The target is subunit 31 of the Mediator of RNA polymerase II transcription, from Kluyveromyces lactis: MSQQASTELTIEEGELPTRFEIELEFVQSLANIPYVTYLLTQLQLWQDPKFKRYLKYLEYWHEPEYAQCIVYPNSLFVLKLLNTLFEGSTVNENGVLEGCEHVPRILQTQGTQWMNEMVERWRE

The starting design is a helical minibinder of 76 residues: SLLERLFRALFKAFVALVKAVRYRLGADSEEADRLARRWFREFISMLRNVARELGEGDEELIEYYIRRGEEVLRSR

Folding the sequences together gives this model.
Amino acid sequence: MSQQASTELTIEEGELPTRFEIELEFVQSLANIPYVTYLLTQLQLWQDPKFKRYLKYLEYWHEPEYAQCIVYPNSLFVLKLLNTLFEGSTVNENGVLEGCEHVPRILQTQGTQWMNEMVERWRE
Amino acid sequence: SLLERLFRALFKAFVALVKAVRYRLGADSEEADRLARRWFREFISMLRNVARELGEGDEELIEYYIRRGEEVLRSR
Repeated sequence: MSQQASTELTIEEGELPTRFEIELEFVQSLANIPYVTYLLTQLQLWQDPKFKRYLKYLEYWHEPEYAQCIVYPNSLFVLKLLNTLFEGSTVNENGVLEGCEHVPRILQTQGTQWMNEMVERWRE
Repeated sequence: SLLERLFRALFKAFVALVKAVRYRLGADSEEADRLARRWFREFISMLRNVARELGEGDEELIEYYIRRGEEVLRSR
């Protein structure tokens, strides 16, 4: 009987974030452009097919019942930006993506633009 | 083109954000309207950044999406 194993897993899950909480935290972290740039460039996620699939899976956060939970709305802009930039990329024989080399640069410049706009508003 | 795909995707995100804030606060809410207008400004800013980074100055396409965004703001 796996009921006790299920109980033990439930207790540990009570101390661990749920899948919903993990995804929400990650989706919202996309608004932190320096963080996402780090993921893409230092961890090489810009060419990772698993990362591409995960971002595509997260597109459901654009539905109103999920999007209403987003505190940082730029998260949804970045999610669409990344998924669109990854479109058309293909996995090569080395297991990495080709056709998405521009992804980190476009993201970096968007982050710079948002920072500049924040400074401008502060001066006014 | 990549520019057109990016513009369309960003527009979809803008629509999703407007729908979300209207869902949460009510379609007739003045706060929802103010937030939707803020997201519209962010949307236009992103269109211009993407166009600049791709070296594609398509002012007609930008104006088209400005008009579409204004229609979204007027709808409830």

The site is mostly helical. The target presents a nonpolar strip of P73, L76, F77, L81 and L85, with W114 alongside. Around it lie P64, A67 and Q68, and charged residues such as E87, R105 and E117. The binder lays its first helix along the strip, while its second reaches from target F77 toward Q110 and W114.

Every verdict on binding is a prediction drawn from a modelled interface, so neither structures nor outcomes are measured. Each mutant carries changes to the binder and is compared with the parent, the best design so far.

If R24Q is made, binding to the target is predicted to be poorer. Arginine and glutamine alike only graze target Q68 from the first helix, so the local contacts do not explain the loss. Farther off, binder E42 and M46 lose their contacts with target W114, although other contacts form. The parent stands.

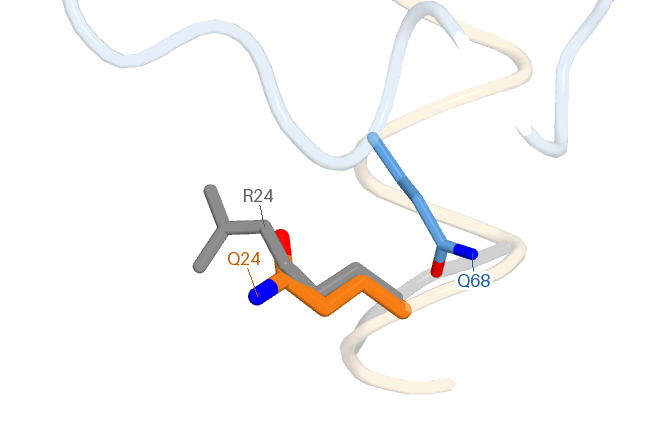
R24Q beside target Q68, with the old side chain in gray, the new one in orange and target residues in blue. Dashes in these pictures mark polar contacts in a single prediction; the description keeps to bonds found in a majority of the models.

The computed outcome of Y23R, R24N and M46L together is a loss of binding. Binder Y23 rests against target P64 and Q68, whereas arginine offers only a hydrogen bond to Q68. Binder N24 remains marginal, and L46 on the second helix meets target F77, Q110 and W114 as methionine does. Aromatic rings fit well against proline, so losing the tyrosine may be the cost, but the changes cannot be separated. None is kept.

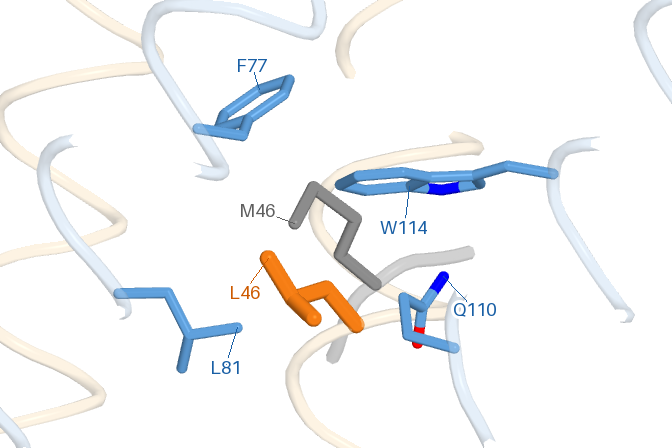
M46L among target F77, L81, Q110 and W114.

Our model suggests that R24L severely hinders recognition of the target. The mutant cannot be placed reliably, leaving no new contacts to interpret. Leucine removes a charge at the rim of the interface, but the arginine's faint contact with target Q68 hardly accounts for so large an effect. The change is dropped.

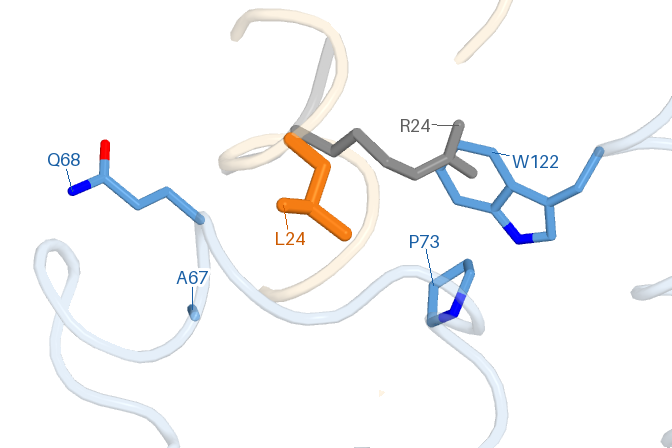
R24L with target A67, Q68, P73 and W122, the old binder laid onto the new pose.

Here L2N lowers predicted binding. Binder L2, at the start of the first helix, lies against target H102, while asparagine finds no lasting partner. A short polar side chain probably covers the histidine ring less well. Binder E53 also loses its hydrogen bond to target T109, and the parent is retained.

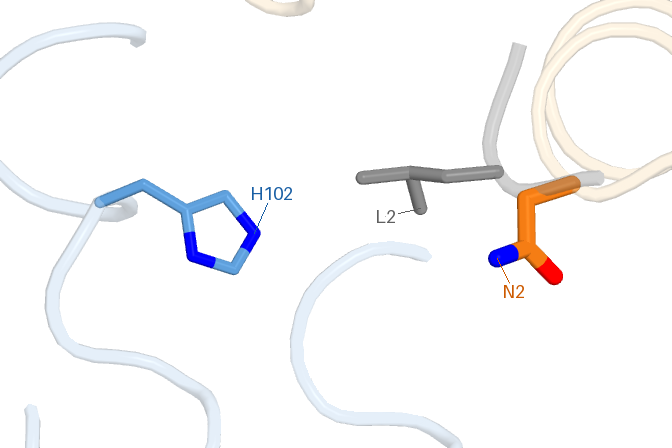
L2N near target H102.

If L17Y is made, binding is expected to be far poorer. Binder L17 projects from the first helix onto target P73, L76 and F77, and with tyrosine there the model finds no trustworthy arrangement of the complex. The larger ring may be hard to accommodate among this parent's side chains. The starting design remains the parent.

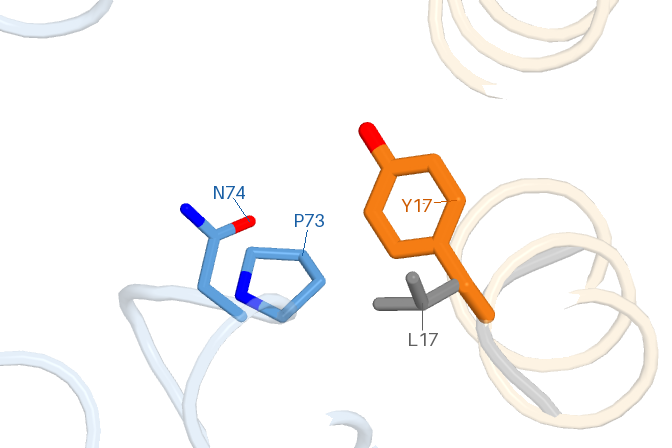
L17Y with target P73 and N74, the old binder overlaid on the new pose.

The predicted outcome of E42Q is a large gain in binding. Binder E42, on the second helix, hydrogen bonds to target W114 but holds its negative charge close to target E117. Glutamine is similar in size and neutral, and it only brushes target N74, F77 and W114. Since the gain comes despite a lost hydrogen bond, relief of charge repulsion is the likely cause. This mutant becomes the parent.

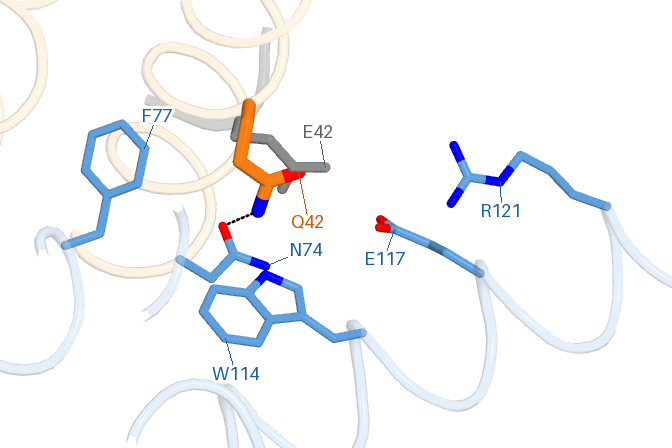
E42Q among target N74, F77, W114, E117 and R121.

Our model suggests that A20S hinders recognition. Both alanine and serine sit against target A67 from the first helix, but the binder shifts and picks up contacts elsewhere. A hydroxyl may be poorly suited to this small nonpolar contact, where it gains no hydrogen bond to the target. Alanine stays.

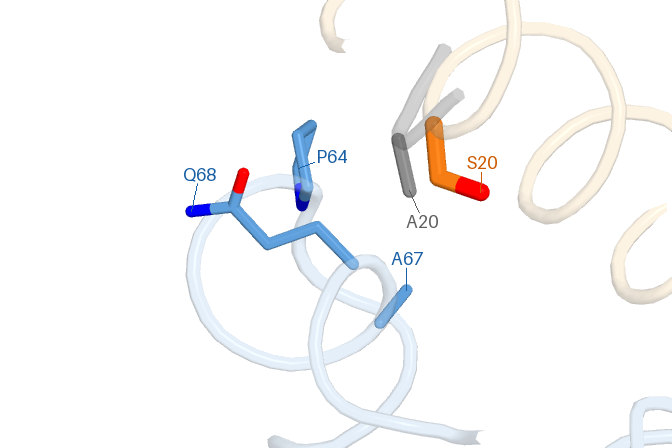
A20S with target P64, A67 and Q68.

Here E53Q keeps predicted binding about steady. In the parent, E53 near the end of the second helix forms a salt bridge with target R105 and leans on I106 and T109. Glutamine gives up the bridge and, as the binder moves, hydrogen bonds to target Q110 and the backbone of I106. Binder R34 also pairs with target E120. Gains and losses appear to cancel, and the change is not adopted.

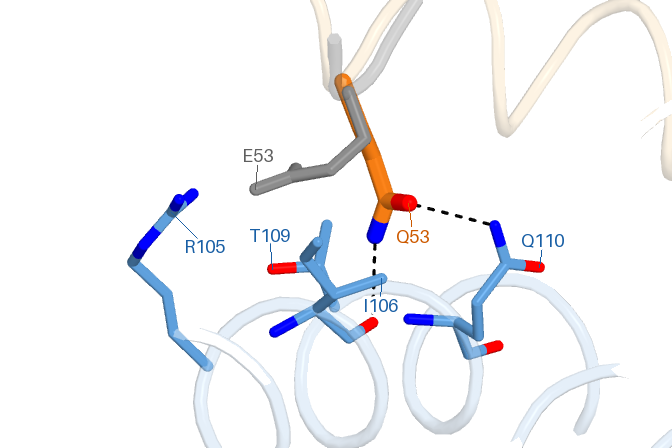
E53Q with target R105, I106, T109 and Q110.

If A20R is made, modelled binding is poorer. Arginine keeps the contact with target A67, hydrogen bonds to its backbone and reaches Q68. Yet the binder again shifts, and its A13 leaves target K80. Together with the serine result, this suggests that a small nonpolar residue seats the helix best, and A20 is retained.

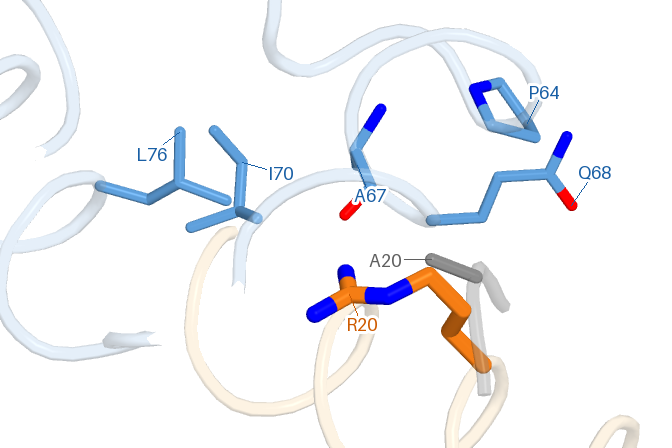
A20R among target P64, A67, Q68, I70 and L76.

The computed outcome of M46W is no real change in binding. Methionine lies against target F77 and W114, and tryptophan keeps both while adding packing and a hydrogen bond at Q110. The binder moves, however, and its L6 parts from target L85. Making room for the indole may cost what its contacts earn. The parent is unchanged.

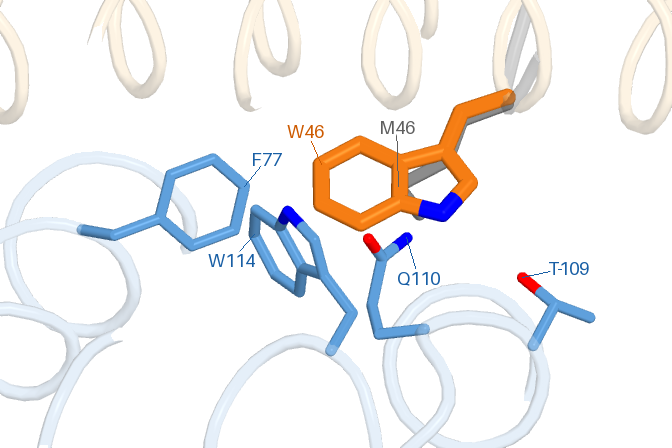
M46W with target F77, T109, Q110 and W114, the old binder laid onto the new pose.

Our model suggests that L17Y, L35I and W39Q together enhance recognition. Binder Y17 keeps leucine's contacts with target P73 and L76 but not F77. On the second helix, W39 meets only target P73, whereas Q39 also reaches F77 and hydrogen bonds to N74. Neither residue at binder position 35 has a steady target contact. Elsewhere, binder Q42 gains hydrogen bonds to target W114 and E117.

Binder positions 17 and 39 both face target P73, so removing the tryptophan may make room for a tyrosine that fares badly alone. This remains an inference, since L35I and the inherited E42Q also distinguish the two cases. All three changes are carried forward.

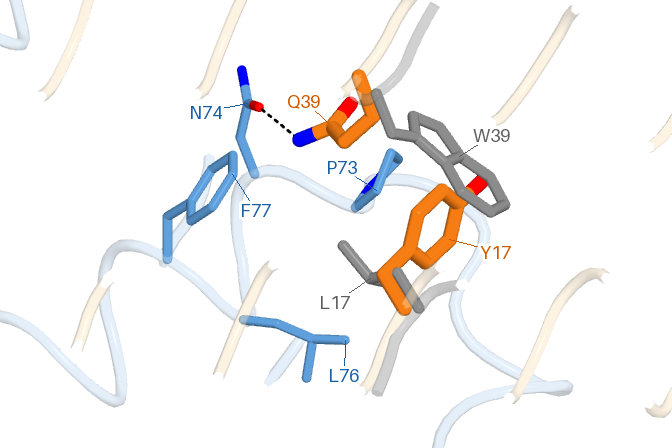
W39Q and L17Y with target P73, N74, L76 and F77.

Here F40L leaves predicted binding much as it is. Neither side chain at this second-helix position engages the target steadily. Binder Y23 and R24 gain contacts with target E65 and Q68, respectively, while binder Q42 loses its bonds to target W114 and E117, perhaps an even exchange. F40 stays.

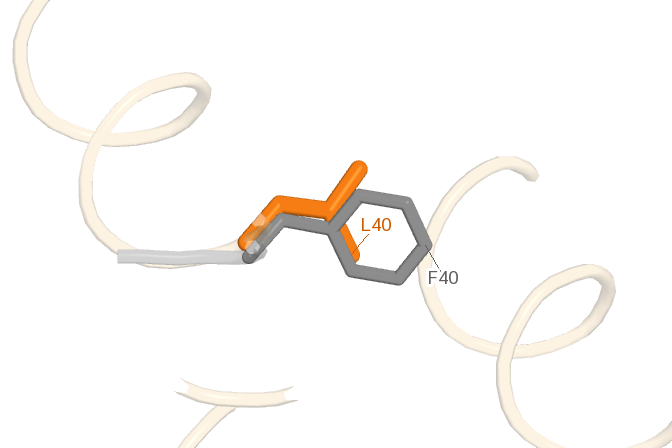
F40L, with no target residue close enough to be drawn.

If R5K, G57D and E63R are made together, binding is expected to be far poorer. Binder R5 forms a salt bridge with target E87, whereas G57 in a binder loop and E63 on its third helix have no steady target partners. The mutant has no dependable placement. Lysine may bridge less well, or losing glycine may strain the loop, but no single change can be blamed. All are discarded.

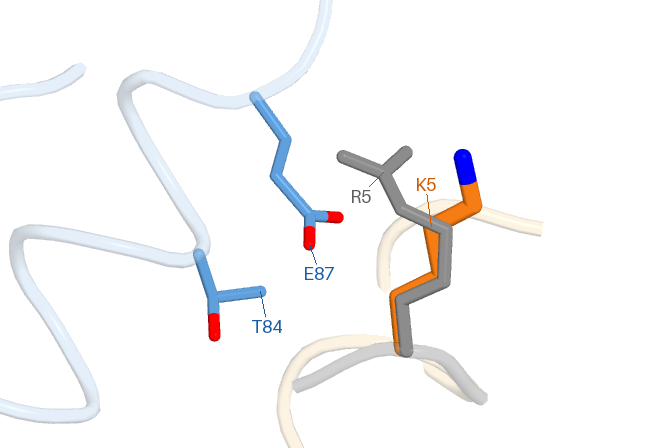
R5K with target T84 and E87.

The predicted outcome of L25Y is a slight gain in binding. Neither leucine nor tyrosine at this position, late in the first helix, holds a contact with the target. Binder N49 moves from target Q110 to Q113, and binder Q42 loses its bond to target E117, but these adjustments do not explain the gain. The mutant becomes the parent.

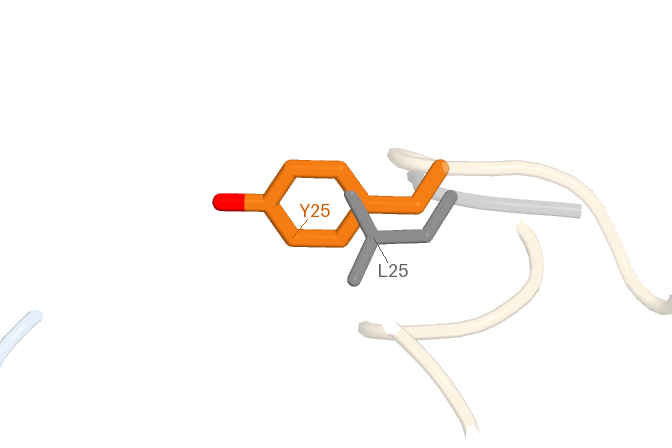
L25Y, with no target residue near enough to be shown.

Our model suggests that R24S has little effect on recognition. Serine loses arginine's light touch on target Q68. The binder shifts, its R5 trading target E87 for E98 and its L6 leaving target T84 and L85. Arginine thus seems dispensable at position 24 in this parent, despite the earlier losses there. The change is not kept.

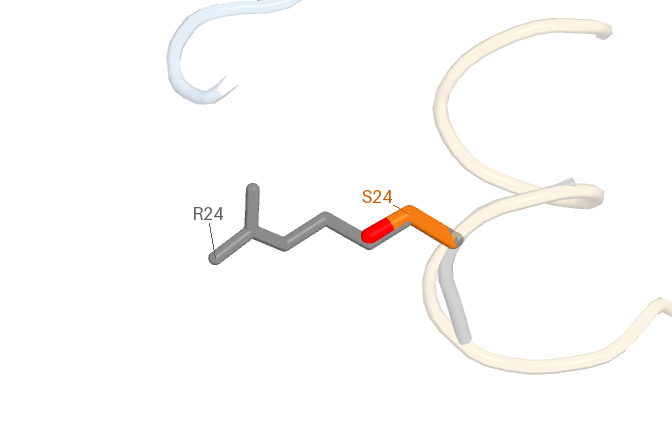
R24S, with the old binder overlaid on the new pose and no target residue close enough to be drawn.

The best design carries L17Y, L25Y, L35I, W39Q and E42Q, and is predicted to bind far better than the start, through a confidently modelled interface: SLLERLFRALFKAFVAYVKAVRYRYGADSEEADRIARRQFRQFISMLRNVARELGEGDEELIEYYIRRGEEVLRSR

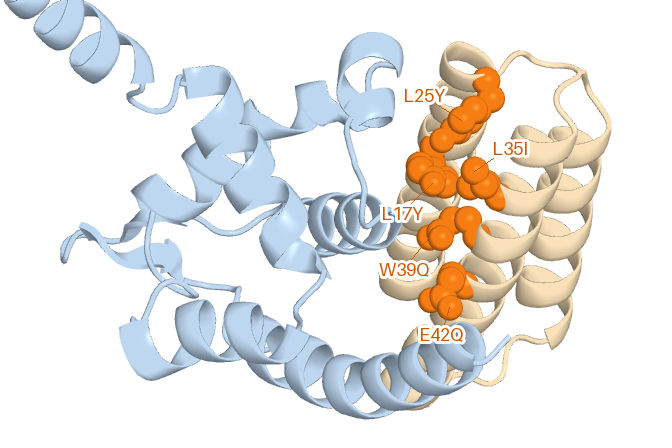
The final complex, with the target in pale blue, the binder in pale orange and the side chains that differ from the start as orange spheres.

The predictions favor a nonpolar centre with a polar border. Binder L10, A13, F14, F43 and M46 gather around target F77, while binder L6 and A9 cover the stretch from target K80 to L85. At the edges, the favored design sets R5 against target E87, a small A20 against target A67 and an aromatic Y23 against target P64. The clearest preference is for neutral glutamine over glutamate at binder position 42, near the target's acidic E117. In the final model, binder Q42 and Q39 both hydrogen bond to target N74.

Tyrosine at binder position 17 is favored only in company that includes the smaller Q39, while positions 46 and 53 tolerate tryptophan and glutamine, respectively, without benefit. The predictions argue against a negative charge facing target E117, a larger or polar residue at binder position 20, asparagine in place of binder L2, and probably bulky rings at binder positions 17 and 39 together.